# Designing a nanobody against ribosomal protein uL23

A glutamate followed by two phenylalanines, near the end of bacterial large ribosomal subunit protein uL23, puts a negative charge beside an oily surface. This is where the starting nanobody sits. All structures and binding effects here are computed estimates, untested by experiment.

Target sequence: MEARDILIRPLITERTTQLMAEGKYVFVVAKAANKIEIAKAVAEVFKVKVDKVNTVNVLGKTKRMGRTSGKRPDYKKAIVKLAAGESIEFFEA

Starting nanobody: EVQLVESGGGLVKPGGSLRLSCAASGFTVSGSNLAWFRQAPGKEREFVSKIYGNGDTDYADSVKGRFTISRDNAKNSLYLQMNSLRAEDTAVYYCARILFSGFDEIAIWGQGTLVTVSS

Predicted structure:
């Protein structure tokens, strides 16, 4: 899998922003991607050294919309710890 | 407010040296991706050098071995040491902060400092 196929998007929330101070960055990733592929993809895209990767499968939430409901798709997220001295800076408009 | 202010440009003879400075405010240079670009009259802005947050560096082929990018975290500043200057190095030099918008790089630019290499 190519790096752009593995990394779907950065997950930027108040909580994940706090993790950035610890050198930890959270991404939504392809369900089929393993930790080694994710580490390589992050290193390639951001030109950083990766220390370790943890992944979590996240169950989709059921969302009610009046008389209808739908389940959001499940997704996989990766928590990527960068080596000391490394960082990624995201633009926030 | 993020700001980058370049200084140190001037007139220098071929073979001479200059050291450009870029004072950063509104962010810390430690851990940031920072770059120098230049724009000669009538030309598009071109890449000169980049320093990554981890300290790794890249150089355009035309400046390798002559220019050295560095940063000083204590002064929150980026530097470009330019040696063995040539007439083709004449340009406005820009400091840039490189950020990610998703997976694409974008630049926040300084105002530039003029370097003229002439006899």
């Amino acid at each position: 899998m190519e790096a752009r196929d593995i990394l779907i998007r950065p997950l930027i929330t108040e909580r994940t922003t706090q993790l950035m101070a610890e050198g930890k960055y959270v991404f939504v990733v392809a369900k089929a991607a393993n930790k080694i592929e994710i580490a390589k993809a992050v290193a390639e895209v951001f030109k950083v050294k990766v220390d370790k990767v943890n992944t979590v499968n996240v169950l989709g939430k059921t969302k009610r919309m009046g008389r209808t409901s739908g389940k959001r798709p499940d997704y996989k997220k990766a928590i990527v710890k960068l080596a000391a001295g490394e960082s990624i800076e995201f633009f926030e408009a | 407010e993020v700001q980058l202010v370049e200084s140190g440009g001037g007139l220098v003879k071929p073979g001479g040296s200059l050291r450009l400075s870029c004072a950063a405010s509104g962010f810390t240079v430690s851990g940031s991706n920072l770059a120098w670009f230049r724009q000669a009259p009538g030309k598009e802005r071109e890449f000169v050098s980049k320093i990554y947050g981890n300290g790794d560096t890249d150089y355009a082929d035309s400046v390798k071995g002559r220019f050295t990018i560095s940063r000083d975290n204590a002064k929150n500043s980026l530097y470009l040491q330019m040696n063995s200057l040539r007439a083709e190095d004449t340009a406005v030099y820009y400091c840039a902060r490189i950020l990610f918008s998703g997976f694409d790089e974008i630049a926040i630019w300084g105002q530039g400092t003029l370097v003229t290499v002439s006899s």

Numbering runs sequentially along each chain, without an antibody scheme. That glutamate, target E89, meets binder S32 in the CDR1 loop and R97, L99 and F100 in CDR3. The binder's CDR2 reaches target K47 and E86. Every replacement below is in the nanobody.

## 1. Positions 53 and 103

This candidate makes G to H at position 53 and F to L at position 103. G53, in CDR2, grazes target G85; F103, in CDR3, covers a largely hydrophobic target patch including L7, P10, V45 and F46. Can the candidate out-bind the start?

Result: Yes, it is predicted to, and both replacements carry forward. H53 hydrogen-bonds to target E86, taking over from binder N54. L103 touches target R4, L7 and F46, its backbone bonding to R4, and binder D104 gains a salt bridge to R4. These polar links may outweigh the lost aromatic packing.

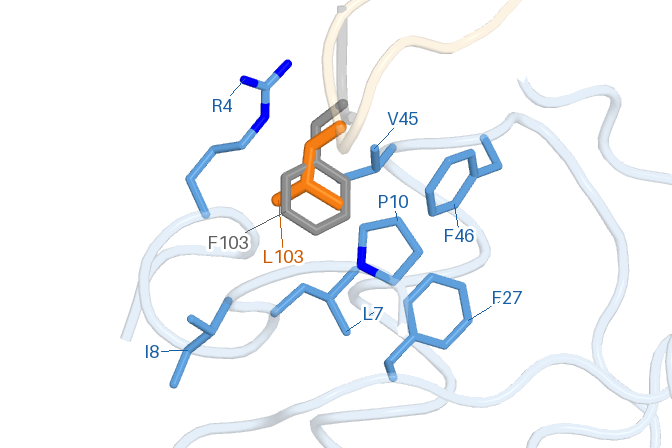
F to L at position 103, old side chain gray and new orange, with target residues including R4, L7 and F46 in blue. Here and below, any dashes link polar atoms that lie close in one sampled model; the text counts only contacts that most of the models share.

## 2. Positions 99 and 106

In CDR3, L99 rests against target E89 and F91, and I106 against F91. Gain, loss or no change from L to R at position 99 with I to M at position 106?

Result: A large predicted loss, with no reliable binding pose. Target F91 may need its compact hydrophobic neighbours.

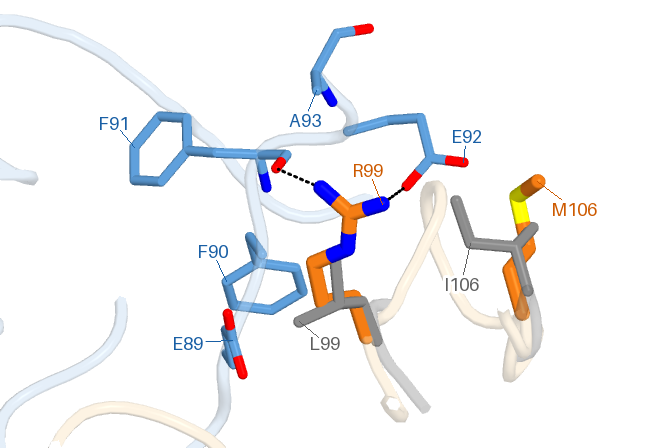
L to R at position 99 and I to M at position 106, with target E89, F90 and F91.

## 3. Positions 97 and 103

R97 forms a salt bridge with target E89, while L103 touches target R4, L7 and F46. Judge R to N at position 97 with L to E at position 103: does binding drop?

Result: Yes, predicted binding drops sharply, and the pose is uncertain. Removing a charge pair and placing an acid beside hydrophobic residues could each be costly.

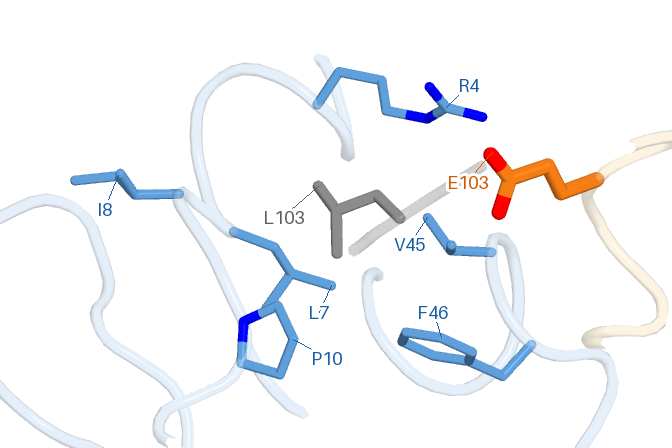
L to E at position 103, overlaid on the earlier pose, with target R4, L7 and F46.

## 4. Positions 31 and 100

G31, in CDR1, brushes target S87 and E89. F100 lies against target F46 and F90 and pairs backbones with E89 and F91. Is G to Y at position 31 with F to P at position 100 harmful or helpful?

Result: Very harmful in the model, which finds no convincing pose. Proline lacks both an aromatic ring and a backbone hydrogen-bond donor, though tyrosine's bulk may also matter.

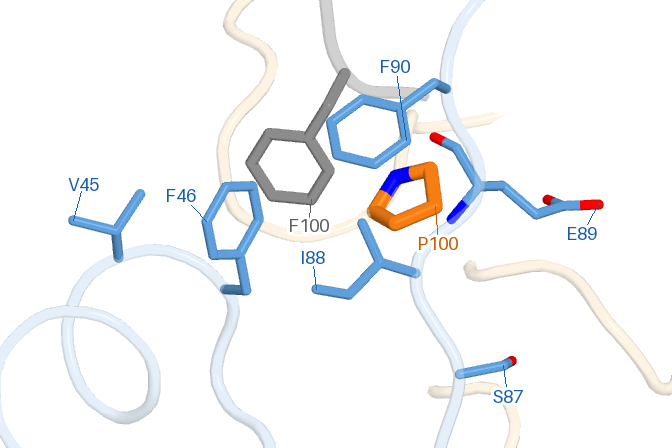
F to P at position 100, overlaid on the earlier pose, with target F46, E89 and F90.

## 5. Positions 54 and 103

N54 now only skims target E86, and L103 sits against target R4, L7 and F46. Would N to R at position 54 with L to E at position 103 make a stronger or weaker candidate?

Result: Much weaker, the prediction suggests, with no settled pose. Both candidates carrying E103 fare badly, casting suspicion on the acid without isolating it.

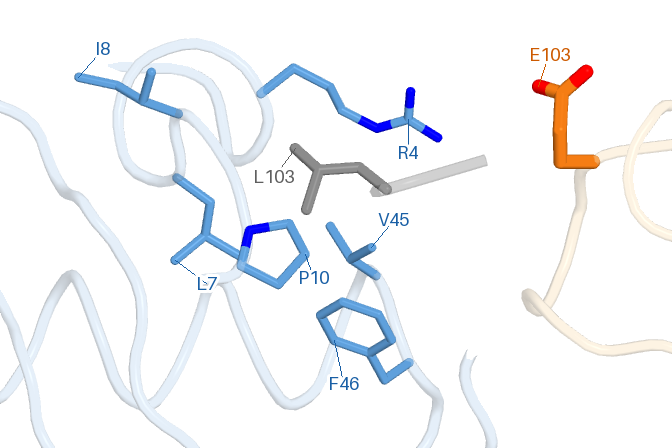
L to E at position 103, placed on the earlier pose, with target R4, V45 and F46.

## 6. Positions 32 and 52

S32 hydrogen-bonds to target E89, and Y52 leans on target K47. How should S to R at position 32 with Y to W at position 52 rank against the best design so far?

Result: Far below it in predicted binding, and without a dependable pose. Both side chains grow, so crowding is plausible.

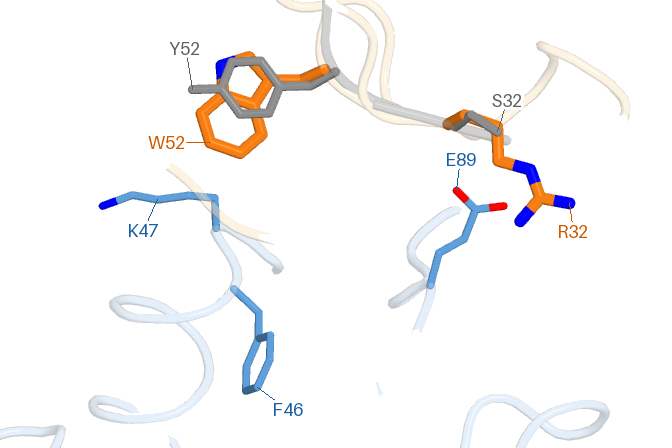
S to R at position 32 and Y to W at position 52, overlaid on the earlier pose, with target F46, K47 and E89.

## 7. Positions 53 and 104

H53 bonds to target E86, and D104 pairs with target R4. Can a candidate with H to Y at position 53 and D to R at position 104 out-bind the best design so far?

Result: No, it is predicted to fall short. Y53 keeps the E86 contacts, but R104 finds no steady partner and binder L103 stops packing against R4. Repulsion between the arginines is a likely cause.

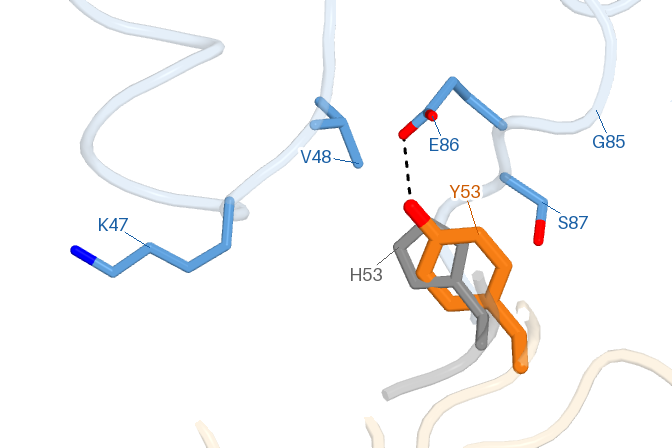
H to Y at position 53, with target G85, E86 and S87.

## 8. Positions 54 and 100

N54 scarcely reaches target E86, whereas F100 presses on target F46 and F90. Gain, loss or no change from N to Y at position 54 with F to D at position 100?

Result: A heavy computed loss, leaving the pose unresolved. Small, charged aspartate probably suits those target rings poorly, although tyrosine may contribute.

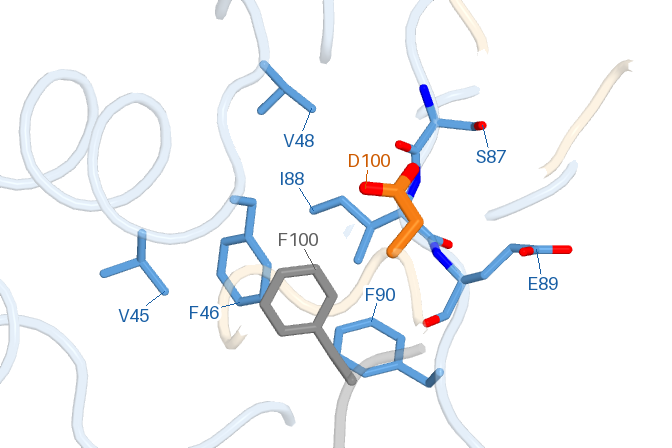
F to D at position 100, overlaid on the earlier pose, with target F46, I88 and F90.

## 9. Positions 33 and 101

N33, in CDR1, grazes target E89; S101, in CDR3, has no steady contact. Judge N to R at position 33 with S to T at position 101: does binding drop?

Result: No, predicted binding climbs greatly, and both replacements carry forward. R33 hydrogen-bonds to the target backbone at F46 and S87. Binder H53 adds packing against S87, and binder N54 regains its bond to target E86. T101 has no steady contact, so arginine's reach is the likelier explanation, though it is not tested alone.

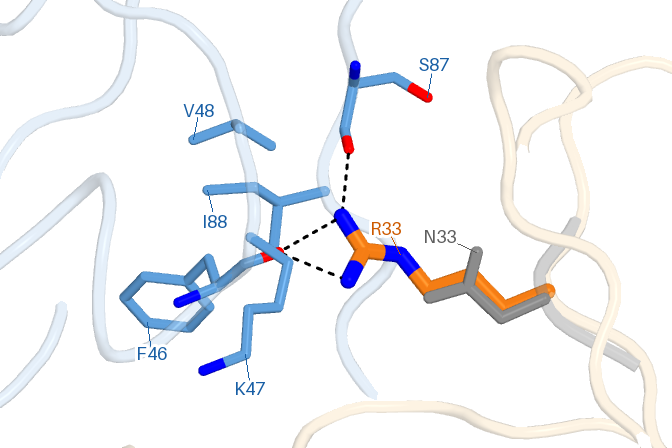
N to R at position 33, with target F46, K47 and S87.

## 10. Positions 53 and 99

H53 now contacts target E86 and S87, and L99 rests on target E89 and F91. Is H to L at position 53 with L to N at position 99 harmful or helpful?

Result: Predicted to be very harmful, with no trustworthy pose. Leucine's side chain cannot hydrogen-bond to E86, and asparagine offers F91 little oily surface; either could matter.

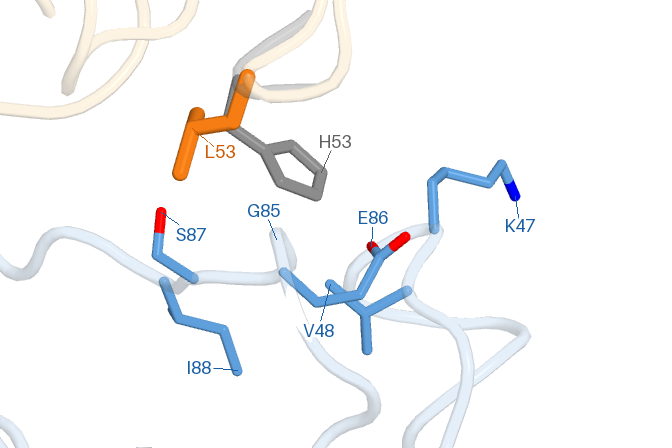
H to L at position 53, overlaid on the earlier pose, with target E86 and S87.

## 11. Positions 54 and 104

N54 bonds to target E86, and D104 pairs with target R4. Would N to G at position 54 with D to V at position 104 make a stronger or weaker candidate?

Result: Much weaker, by the model's estimate. Both links vanish, as do the bonds from binder R33 to target S87 and binder L103 to R4. Binder H53 gains contacts with target G85, apparently too little to compensate.

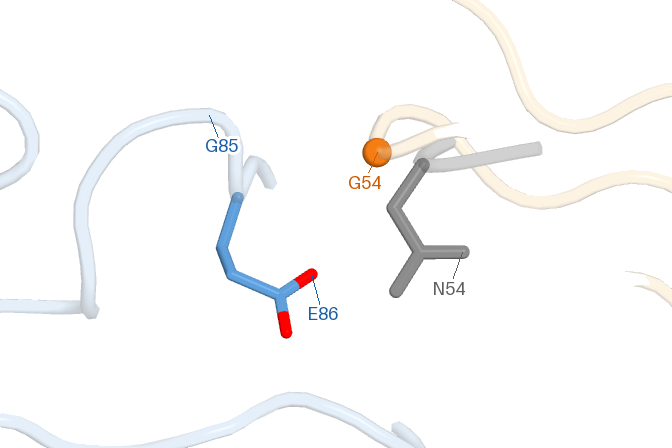
N to G at position 54, with target G85 and E86.

## 12. Positions 53 and 103

H53 meets target E86 and S87; L103 meets target R4, L7 and F46. Where should H to G at position 53 with L to Y at position 103 rank?

Result: Far below the best design so far in predicted binding. Y103 covers the hydrophobic patch and bonds to the target backbone at L7 and R9, but leaves R4. G53 loses E86, and binder R33 loses S87. Broader packing seemingly cannot repay these losses.

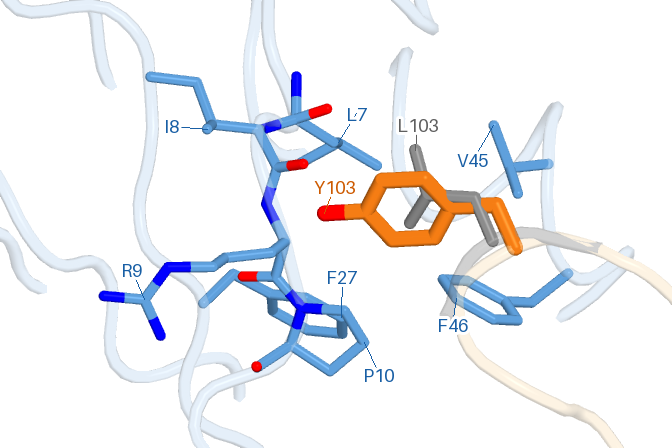
L to Y at position 103, with target L7, R9, P10 and F46.

## 13. Positions 100 and 102

F100 nestles against target F46, I88 and F90, while G102 brushes target P10, F46 and F90. Can a candidate with F to L at position 100 and G to F at position 102 out-bind the best design so far?

Result: No, it falls far short in the prediction, and no clear pose emerges. Leucine may fit less well than the ring, or position 102 may lack room for a large side chain.

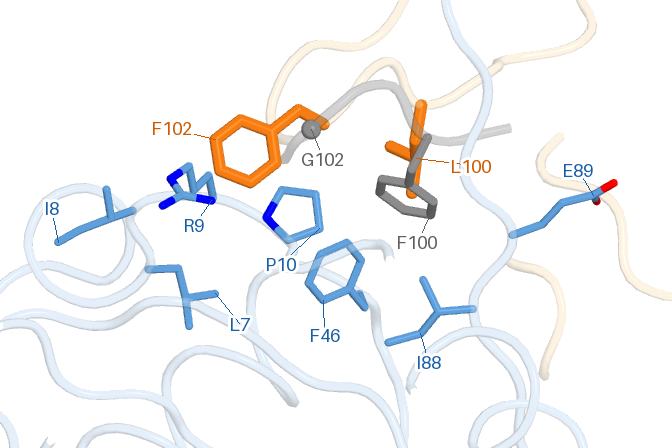
F to L at position 100 and G to F at position 102, with target P10, F46 and I88.

## 14. Positions 53 and 103

H53 bonds to target E86 and touches S87; L103 bonds to target R4 and touches L7 and F46. Gain, loss or no change from H to Q at position 53 with L to I at position 103?

Result: A predicted loss. Q53 trades E86 for the S87 backbone, which binder R33 releases. I103 still touches R4 and F46 but loses L7 and the bond to R4. Even modest changes of shape appear to matter.

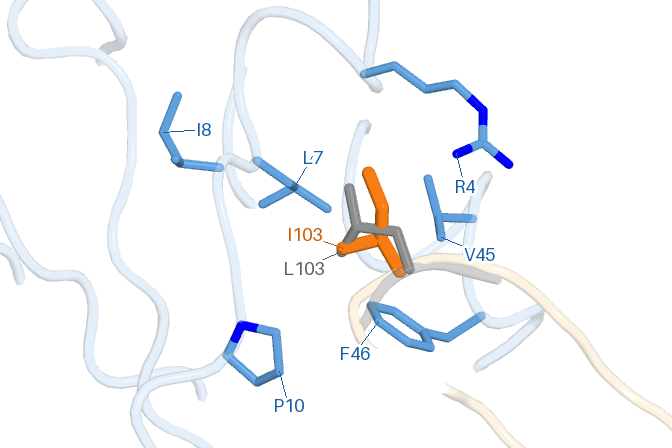
L to I at position 103, with target R4, L7 and F46.

## 15. Positions 33 and 53

R33 bridges the target backbone at F46 and S87, and H53 holds target E86. Judge R to W at position 33 with H to G at position 53: does binding drop?

Result: Yes, modelled binding drops steeply. W33 lies against target F46 and K47 without the backbone bonds, and G53 merely grazes target G85. Packing seems a poor substitute for these hydrogen bonds.

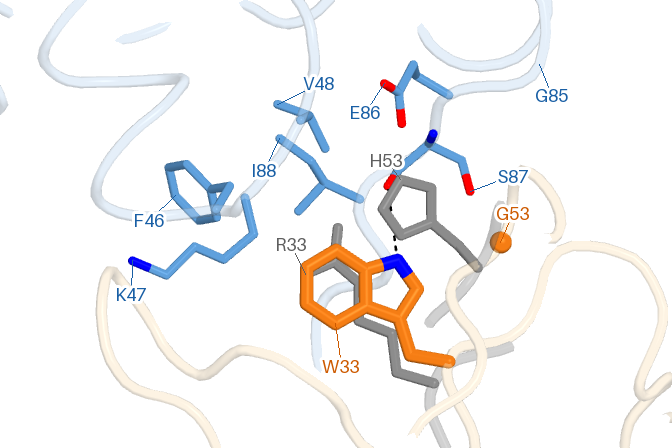
R to W at position 33 and H to G at position 53, with target F46, K47, E86 and S87.

## 16. Positions 33 and 103

R33 bonds to target F46 and S87, and L103 touches target R4, L7 and F46. Is R to W at position 33 with L to F at position 103 harmful or helpful?

Result: Very harmful, as computed, with no firm pose. Losing arginine's bonds probably hurts, but W33 and F103 each allow a pose in earlier designs, so contacts do not fully explain this.

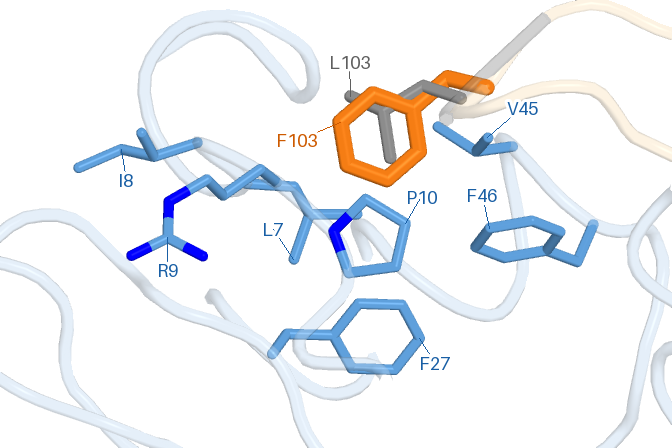
L to F at position 103, with target L7, P10, F27 and F46.

## 17. Positions 100 and 102

F100 contacts target F46, I88 and F90, with G102 skimming target P10, F46 and F90. Would F to D at position 100 with G to D at position 102 make a stronger or weaker candidate?

Result: Much weaker, the model suggests. The nanobody adopts a different pose, with D100 forming salt bridges to target K63 and R72, and D102 engaging target K61 and R72. The acids probably suit this basic surface better than the original hydrophobic one.

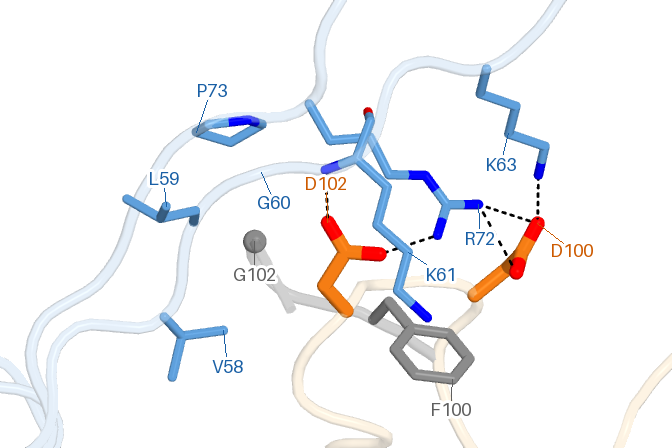
F to D at position 100 and G to D at position 102, with the old binder overlaid on the new pose near target K61, K63 and R72.

## 18. Positions 33 and 104

R33 reaches the target backbone at F46 and S87, and D104 pairs with target R4. How should R to S at position 33 with D to S at position 104 rank?

Result: Far below the best design so far in predicted binding, with the pose in doubt. Short, neutral serine can probably reproduce neither link.

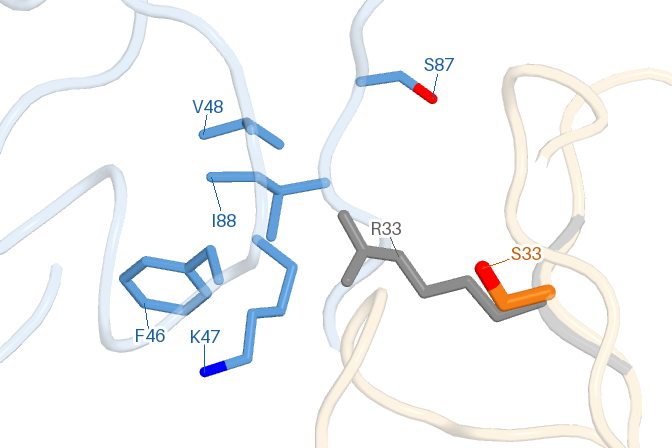
R to S at position 33, overlaid on the earlier pose, with target F46 and S87.

## The best design

Candidate 9 is the overall best, with a confidently modelled interface and far better predicted binding than the start. It carries N to R at position 33, G to H at position 53, S to T at position 101 and F to L at position 103.

Final nanobody: EVQLVESGGGLVKPGGSLRLSCAASGFTVSGSRLAWFRQAPGKEREFVSKIYHNGDTDYADSVKGRFTISRDNAKNSLYLQMNSLRAEDTAVYYCARILFTGLDEIAIWGQGTLVTVSS

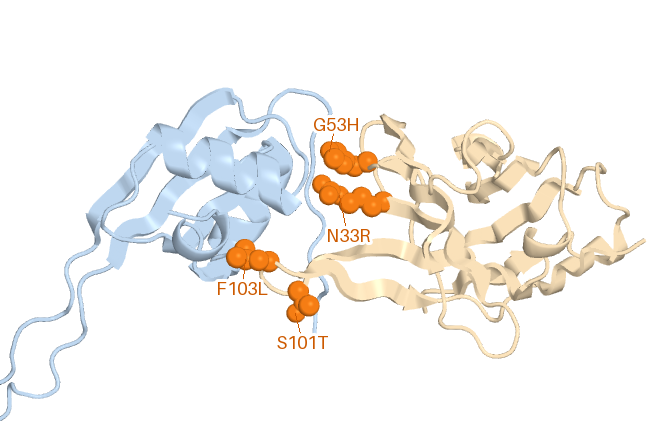
The final complex, target pale blue and binder pale orange, with side chains that differ from the start as orange spheres.

## What this target wants

Because replacements come in pairs, each position's preference is an inference. The predictions favor a hydrophobic centre: binder F100 against target F46, I88 and F90, its backbone paired with E89 and F91, and binder L99 and I106 against F91.

Around it, they favor matched polar partners. Binder R33 supplies a long hydrogen-bond donor for the target backbone, H53 and N54 bond to target E86, R97 pairs with target E89, and D104 pairs with target R4. Leucine at binder position 103 touches both R4 and the hydrophobic patch.

The predictions disfavor candidates that put acids at binder positions 100, 102 or 103, proline at 100 or bulk at 102, and those that strip the polar links at 33, 53 or 104, even when they gain packing in return.